The target was a polymerase nucleotidyl transferase domain-containing protein from Bacillota.

Target sequence: MCDKTQLDIILRQISDYSKELFGDKFKNIILYGSCARGDYDEESDIDIMIMVDMPKDELYKYRKFITDFCADLDLENNVFLSPKLQSLPFFNEWKNTLPFYQNVIKDGVLYA

Starting binder: MRTFKQLIIYLDKNGDLKYEIKEKENVPPSKLQLPYDELYEEAKEELKEKGEILNFIYIYDNGEFDVDIEGDKETYLKWKKKILEMQEEVKNQ

Backbone model:
Amino acid sequence: MCDKTQLDIILRQISDYSKELFGDKFKNIILYGSCARGDYDEESDIDIMIMVDMPKDELYKYRKFITDFCADLDLENNVFLSPKLQSLPFFNEWKNTLPFYQNVIKDGVLYA
Amino acid sequence: MRTFKQLIIYLDKNGDLKYEIKEKENVPPSKLQLPYDELYEEAKEELKEKGEILNFIYIYDNGEFDVDIEGDKETYLKWKKKILEMQEEVKNQ
């Protein structure tokens, strides 16, 4: 896993790309998992949630753009990005029900 | 690369809650996210005659997990306790 300076650069690149794809519907990036908790090692994924104000079933067609972009960043930076493209309306509907979303709320660190 | 179990939870044609497990190896982390990727479509095709898929649970080799929901919230809440029990059973295999 990269240092804080490298992570900030990577997250800025992902944020800029997400803004290009989604415009004003892009809301923020949340860092979660071991990186957000501070209990990571060299082999830990960088788990990120890209929050977009779109219905869940409309995000499907953007998934490949995000995964390809992040895969290029993995190679350039020698990291293990794990992007999750997340519908904001769906997250808000399910955040009190799904244990996974409750973990993200508890541990997540807002970036952009 | 990651190794994980894809736990596929569905209601069979009798309305009984069932699950299947698919193991995946050597998957780049950037390709693990659902819903409409290759893993999702493969599971839907394989289970289309067995019943209605409710959700997918991706259980990673480090003990973390991810979830994707196909069914509605009312159905999930009805089965939530059993779904979480199945997740723990598979996690401990």

All structures and outcomes here were computed, so each verdict reflects a prediction and not a laboratory measurement.

## Variant 1: positions 11 and 35

The binder received p.Leu11Ile in its first strand and p.Pro35Tyr in its first helix. Leu11 had no lasting contact with the target, and Pro35 only grazed target Arg63.

The pair was predicted to be strongly advantageous and became the incumbent, the best design so far. Neither new residue held a contact, but binder Ser30 gained target Cys70 and Asp74, and binder Gln33 hydrogen-bonded to the backbone of target Leu85. Removing a proline may have let the helix settle differently.

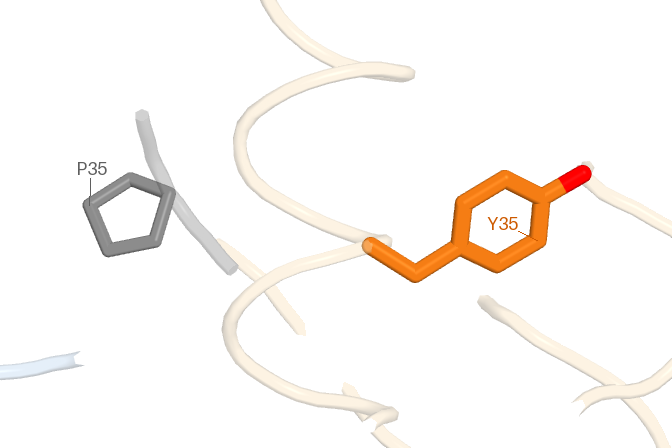
The p.Pro35Tyr site with the old binder overlaid on the new pose, old side chain gray and new orange; target residues, blue in close-ups, are too distant to appear. The close-ups each come from a single predicted structure, whose polar contacts are dashed; the text goes by what most predictions agree on, which may be fewer bonds.

## Variant 2: positions 40 and 65

Next came p.Tyr40Leu, at a helix position free of the target, and p.Phe65Glu, where the fourth strand rested against target Phe100.

This variant was predicted to be damaging. Glu65 only brushed Phe100, and Leu40 made no contact. The cost could have come from lost aromatic packing or from altered support within the binder.

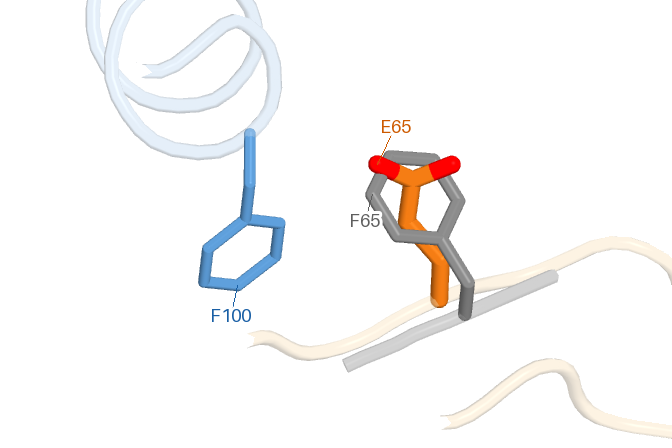
The p.Phe65Glu change beside target Phe100.

## Variant 3: positions 34 and 65

The change p.Leu34Gln replaced a helix residue lying against target Arg63, Lys64 and Thr67, while p.Phe65Met replaced the ring beside target Phe100.

Together they were predicted to be severely damaging. Gln34 kept Lys64 and hydrogen-bonded to Thr67 but left Arg63, and Met65 scarcely reached Phe100. Leucine may better suit the greasy stems of those long, charged target side chains.

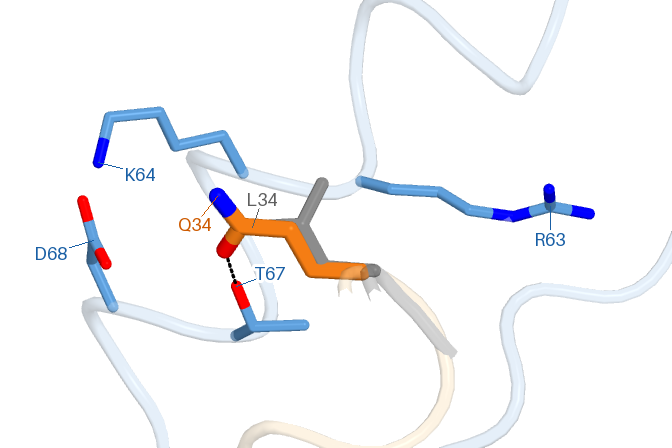
The p.Leu34Gln change among target Arg63, Lys64, Thr67 and Asp68.

## Variant 4: positions 31 and 66

Both p.Lys31Arg and p.Asp66Glu preserved charge. Binder Lys31 had formed a salt bridge with target Asp68, and binder Asp66 with target Lys84.

The changes were predicted to be tolerated, with no clear gain, so the incumbent stayed. Arg31 kept its bridge and added target Thr67, while Glu66 traded its bridge for contact with target Phe100. Gains and losses perhaps cancelled.

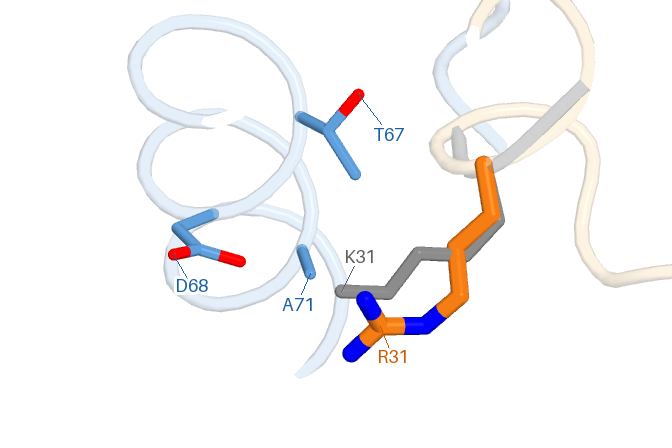
The p.Lys31Arg change near target Thr67, Asp68 and Ala71.

## Variant 5: positions 69 and 80

This variant combined p.Ile69Tyr and p.Lys80Ala. Binder Ile69 nestled against target Phe90, Trp94 and Leu98, with a backbone hydrogen bond to target Lys56. Lys80, in the binder's second helix, bonded to the backbone of target Thr97.

The predicted effect was very damaging. Tyr69 lost Trp94, and Ala80 lost contact altogether. A broad ring may fit this hydrophobic patch poorly, and alanine's side chain cannot donate a hydrogen bond.

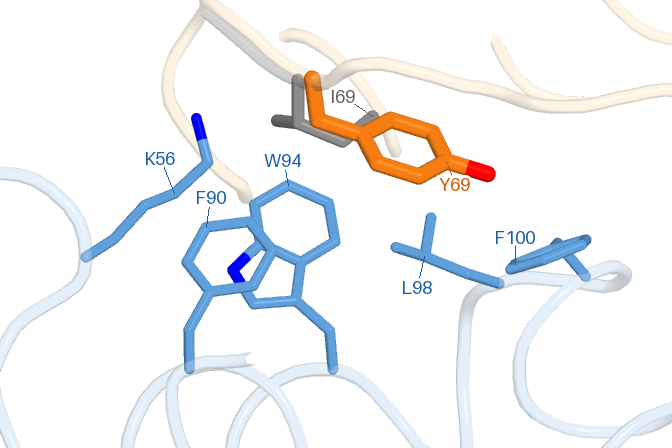
The p.Ile69Tyr change with target Lys56, Phe90, Trp94, Leu98 and Phe100.

## Variant 6: positions 41 and 66

Here p.Glu41Lys reversed a charge away from the interface, and p.Asp66Tyr replaced the salt-bridge partner of target Lys84.

The combination was predicted to be advantageous and became the incumbent. Tyr66 lay against both Lys84 and target Phe100, and binder Lys80 gained target Pro99. A ring spanning a lysine stem and an aromatic neighbor plausibly outweighed an exposed salt bridge, though Lys41 might have helped without touching the target.

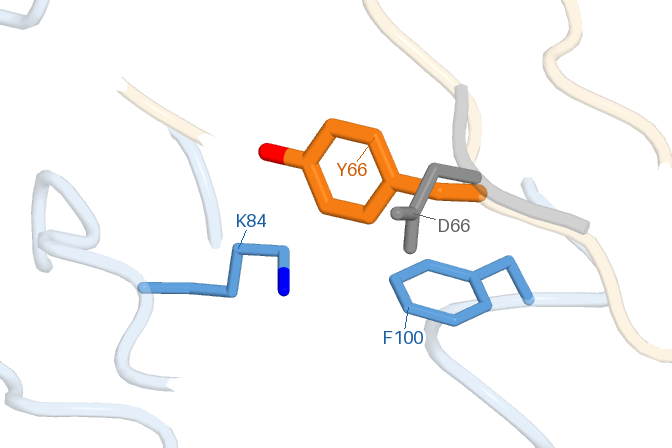
The p.Asp66Tyr change beside target Lys84 and Phe100.

## Variant 7: positions 29 and 84

The changes were p.Pro29Tyr, where the first helix met target Asp45 and Ser82, and p.Leu84Asp, where the second met target Pro99.

They were predicted to be damaging. Tyr29 added target Phe80, but Asp84 left Pro99, and binder Ser30 and Lys80 lost hydrogen bonds to the target. Losing a helix-starting proline or a hydrophobic contact could each have unsettled the fit.

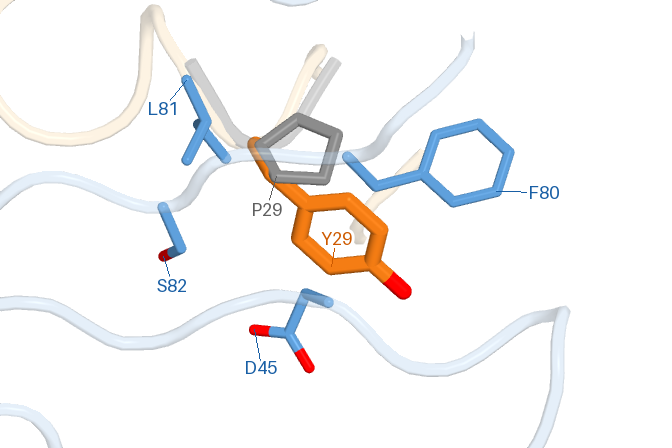
The p.Pro29Tyr change near target Asp45, Phe80, Leu81 and Ser82.

## Variant 8: positions 30, 69, 80 and 83

This set comprised p.Ser30Asn, p.Ile69Leu, p.Lys80Gln and p.Ile83Leu. Ser30 touched target Cys70, Ala71, Asp74 and Leu81; Ile69 occupied the hydrophobic patch; Lys80 reached target Thr97 and Pro99; Ile83 had no partner.

Predictions rated it severely damaging. Asn30 lost Cys70, Gln80 only skimmed Thr97, and Leu69 lost target Phe90 and the Lys56 backbone bond. Binder Phe65 and Val67 also left target Phe100, suggesting that the strand had shifted.

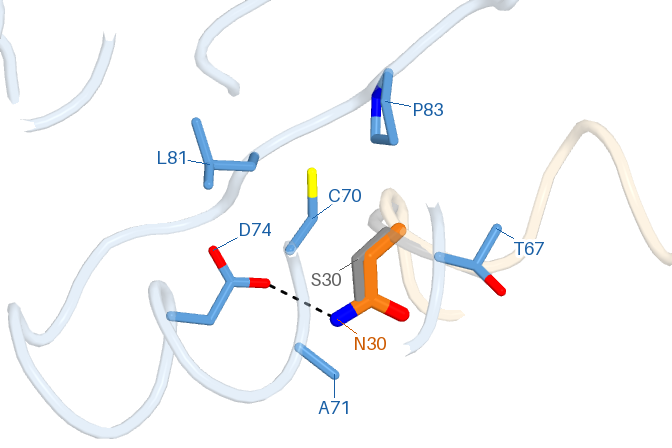
The p.Ser30Asn change with target Thr67, Cys70, Ala71, Asp74, Leu81 and Pro83.

## Variant 9: positions 29 and 31

The change p.Pro29Lys, beside target Asp45 and Ser82, accompanied p.Lys31Arg, at the bridge to target Asp68.

This pairing was predicted to be damaging. Lys29 formed a salt bridge with Asp45 and Arg31 kept its own, but binder Glu64 lost its bridge to target Arg37. Since Arg31 had appeared in a tolerated variant, losing the proline was the likelier cause.

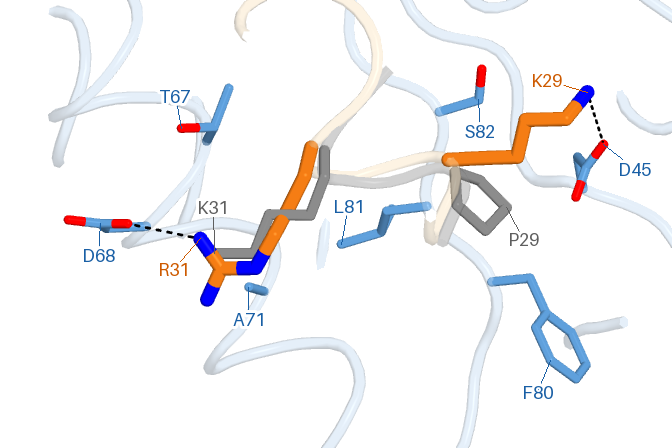
The p.Pro29Lys and p.Lys31Arg changes near target Asp45, Thr67, Asp68 and Ser82.

## Variant 10: positions 30, 37, 65 and 80

The binder took p.Ser30His, p.Asp37Thr, p.Phe65Glu and p.Lys80Gln. Ser30 sat by target Cys70, Ala71, Asp74 and Leu81, and Asp37 touched target Tyr60 and bridged to Arg63. Phe65 met target Phe100, and Lys80 met Thr97 and Pro99.

The set was predicted to be advantageous and took over as incumbent. His30 kept serine's contacts and added a backbone hydrogen bond with target Thr67. Thr37 hydrogen-bonded to Arg63, Glu65 lay against Phe100, and Gln80 retained the Thr97 bond. Firmer seating of the first helix was a plausible reason, though no change was isolated. Glu65 and Gln80 had both appeared in damaging variants, so their company evidently mattered.

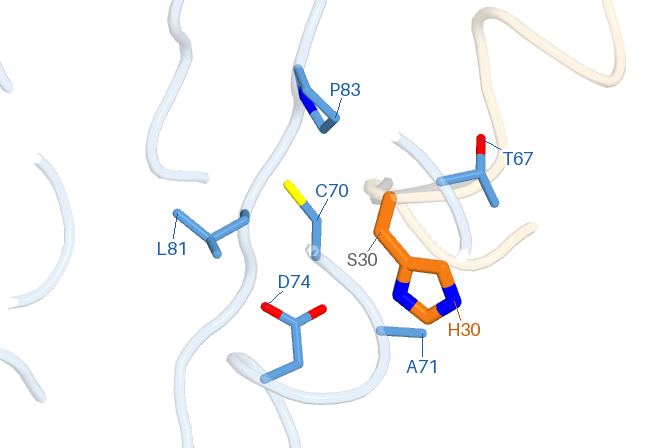
The p.Ser30His change with target Thr67, Cys70, Ala71, Asp74, Leu81 and Pro83.

## Variant 11: positions 66 and 69

Here p.Tyr66Asp removed the ring against target Lys84 and Phe100, and p.Ile69Met altered the residue against target Phe90, Trp94 and Leu98.

The result was predicted to be damaging. Met69 kept isoleucine's contacts, while Asp66 regained the Lys84 bridge but lost Phe100. This supported the case for tyrosine, although methionine's flexibility may also have cost something.

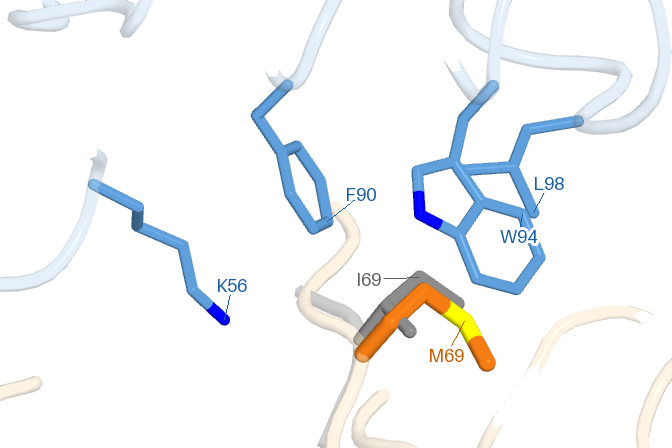
The p.Ile69Met change with target Lys56, Phe90, Trp94 and Leu98.

## Variant 12: positions 64 and 76

The change p.Glu64Asp shortened a residue bonded to target Arg37 and the Ser34 backbone. Its companion, p.Tyr76Lys, replaced a ring against target Trp94, Thr97 and Leu98.

A heavily damaging effect was predicted. Asp64 lost both bonds yet stayed near the like-charged target Asp47, and Lys76 kept only Trp94. Aspartate probably lacked the reach, and lysine the broad surface.

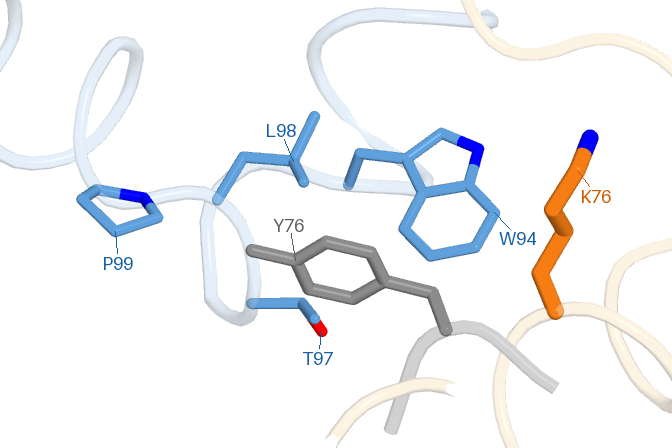
The p.Tyr76Lys change beside target Trp94, Thr97, Leu98 and Pro99.

## Variant 13: positions 2, 29, 62 and 65

This variant carried p.Arg2Gln, p.Pro29Gly, p.Asn62Leu and p.Glu65Gln. Around target Asp45, binder Arg2 had made a salt bridge, Pro29 a close contact and loop residue Asn62 a faint one. Glu65 had touched target Phe100.

It was predicted to be very damaging. Gln2 and Leu62 held no contacts, and Gly29 and Gln65 only glancing ones. Lost charge pairing and a more flexible helix start probably loosened the hold around Asp45.

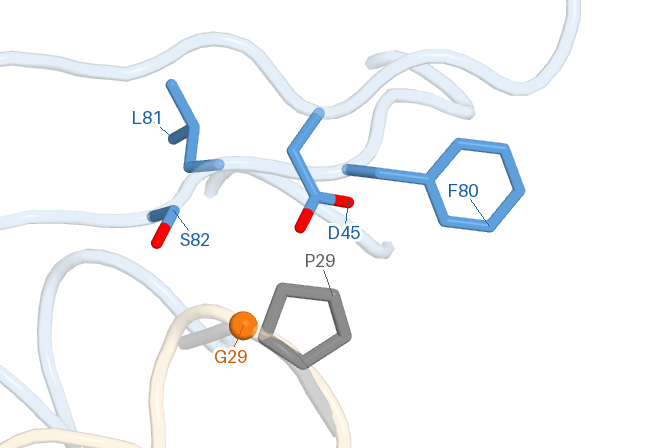
The p.Pro29Gly change near target Asp45, Phe80, Leu81 and Ser82.

## Variant 14: positions 33 and 34

The neighboring changes p.Gln33Arg and p.Leu34Phe fell in the first helix. Gln33 had engaged target Arg63, Lys84 and Leu85, and Leu34 target Arg63, Lys64 and Thr67.

These were predicted to be severely damaging. Arg33 took over leucine's partners, close to the positive Lys64, while Phe34 held no contact and binder Pro29 lost its partners. Bulk and charge repulsion likely displaced the helix.

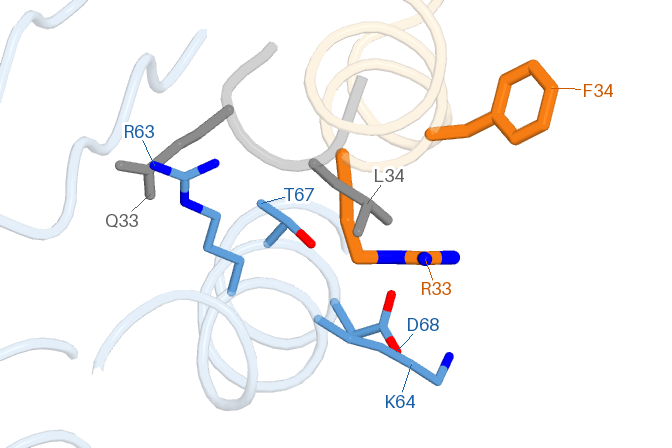
The p.Gln33Arg and p.Leu34Phe changes, with the old binder overlaid on the new pose, near target Arg63, Lys64, Thr67 and Asp68.

## Variant 15: positions 33, 64, 67 and 69

The changes were p.Gln33Glu, p.Glu64Ala, p.Val67Arg and p.Ile69Gln. Gln33 had bonded to target Arg63 and the Leu85 backbone, and Glu64 to target Ser34 and Arg37. Val67 and Ile69 had together covered target Phe90, Trp94, Leu98 and Phe100.

The predicted outcome was strongly damaging. Glu33 bridged to target Arg63 and Lys84 but lost Leu85, and Ala64 made no contact. Arg67 left Leu98 and Phe100, and Gln69 left Leu98. New salt bridges apparently could not repay the lost hydrogen bonds and hydrophobic cover.

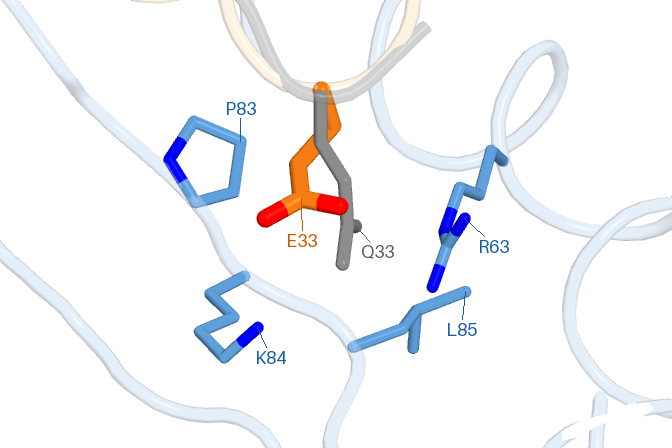
The p.Gln33Glu change among target Arg63, Pro83, Lys84 and Leu85.

## Variant 16: positions 2 and 32

Here p.Arg2Trp replaced the salt-bridge partner of target Asp45, and p.Leu32Met a residue just grazing target Ser82 and Lys84.

The pair was predicted to be highly damaging. Trp2 leaned on Asp45 without balancing its charge, and Met32 held no contact. The missing bridge probably mattered, though Leu32 may also have supported the binder's fold.

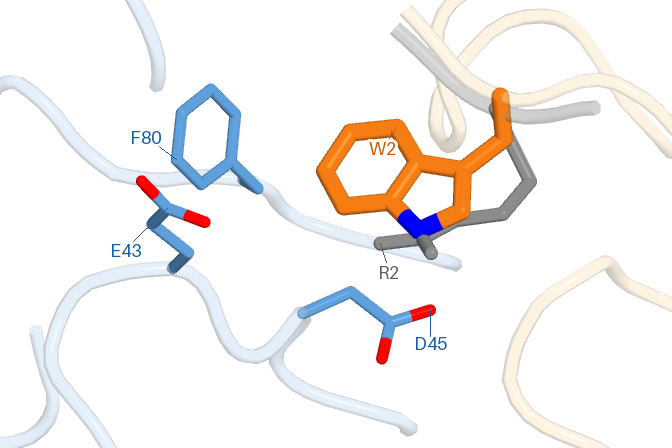
The p.Arg2Trp change near target Glu43, Asp45 and Phe80.

## Variant 17: positions 2, 29, 66 and 77

This variant joined p.Arg2Ser and p.Pro29Ser, both at target Asp45, with p.Tyr66Arg, at target Lys84 and Phe100, and p.Leu77Ile, at target Thr97.

It was predicted to be severely damaging. Ser2 lost contact, Ser29 hydrogen-bonded to Asp45, Arg66 turned to bridge with target Asp47, and Ile77 hardly reached Thr97. The new polar bonds seemed poor compensation for the lost packing and Arg2 bridge.

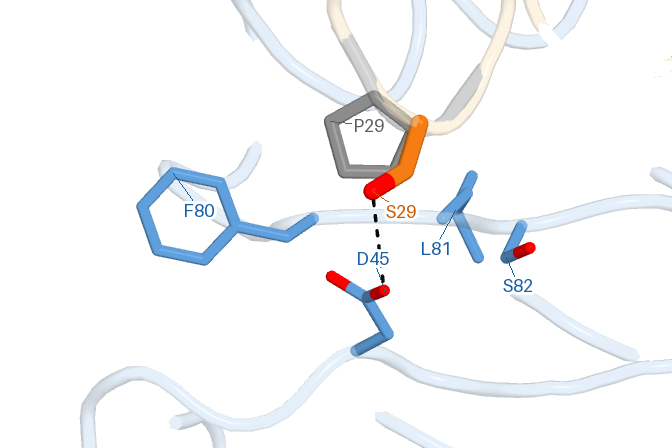
The p.Pro29Ser change near target Asp45, Phe80, Leu81 and Ser82.

## Variant 18: positions 29 and 77

The change p.Pro29Glu, beside target Asp45 and Ser82, came with p.Leu77Phe, beside target Thr97.

Their predicted effect was very damaging. Both kept their neighbors, but Glu29 put a negative charge next to Asp45, and binder Leu34 lost target Arg63 and Thr67. Repulsion may have compounded the loss of proline.

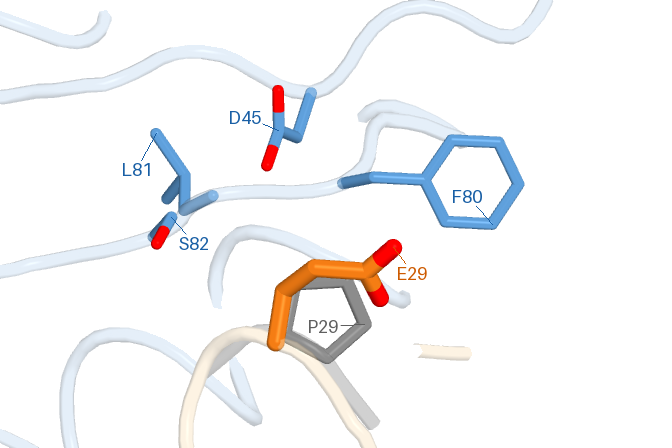
The p.Pro29Glu change near target Asp45, Phe80, Leu81 and Ser82.

## What the predictions favored

The best design was variant 10, which also carried the changes from variants 1 and 6. Its modelled interface was confident and rated far above the start.

Final binder: MRTFKQLIIYIDKNGDLKYEIKEKENVPPHKLQLYYTELYKEAKEELKEKGEILNFIYIYDNGEEYVDIEGDKETYLKWQKKILEMQEEVKNQ

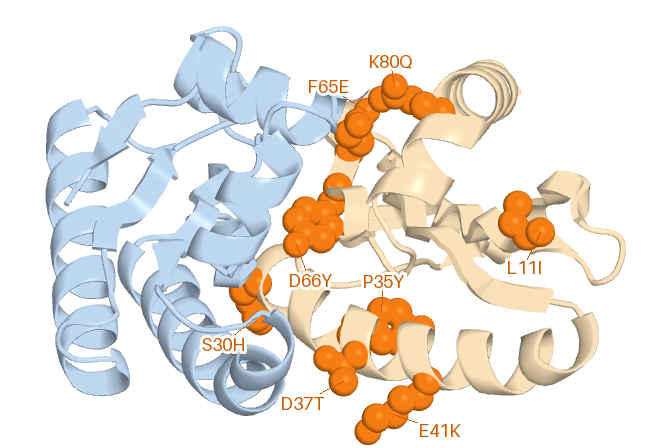
The final complex, target pale blue and binder pale orange, with side chains that differ from the start as orange spheres.

Changes always came in groups, so preferences at single positions remained inferences. The predictions favored hydrophobic cover over target Phe90, Trp94, Leu98, Pro99 and Phe100, supplied by binder Val67, Ile69, Tyr76 and Leu84. They also favored an aromatic at binder position 66, spanning target Lys84 and Phe100.

In the binder's first helix, they favored rigid Pro29, His30 hydrogen-bonding to target Asp74, neutral Gln33 reaching the target Leu85 backbone, and aliphatic Leu34 against the target's helix. At the edges, long charged side chains suited best: binder Arg2 for target Asp45 and binder Glu64 for target Arg37. Binder positions 65 and 80 could accept polar replacements in the right company.

The moves to avoid were replacing Pro29 or Ile69, even conservatively, shortening Glu64, removing Arg2's charge, placing like charges together, and giving up hydrophobic packing for an extra salt bridge.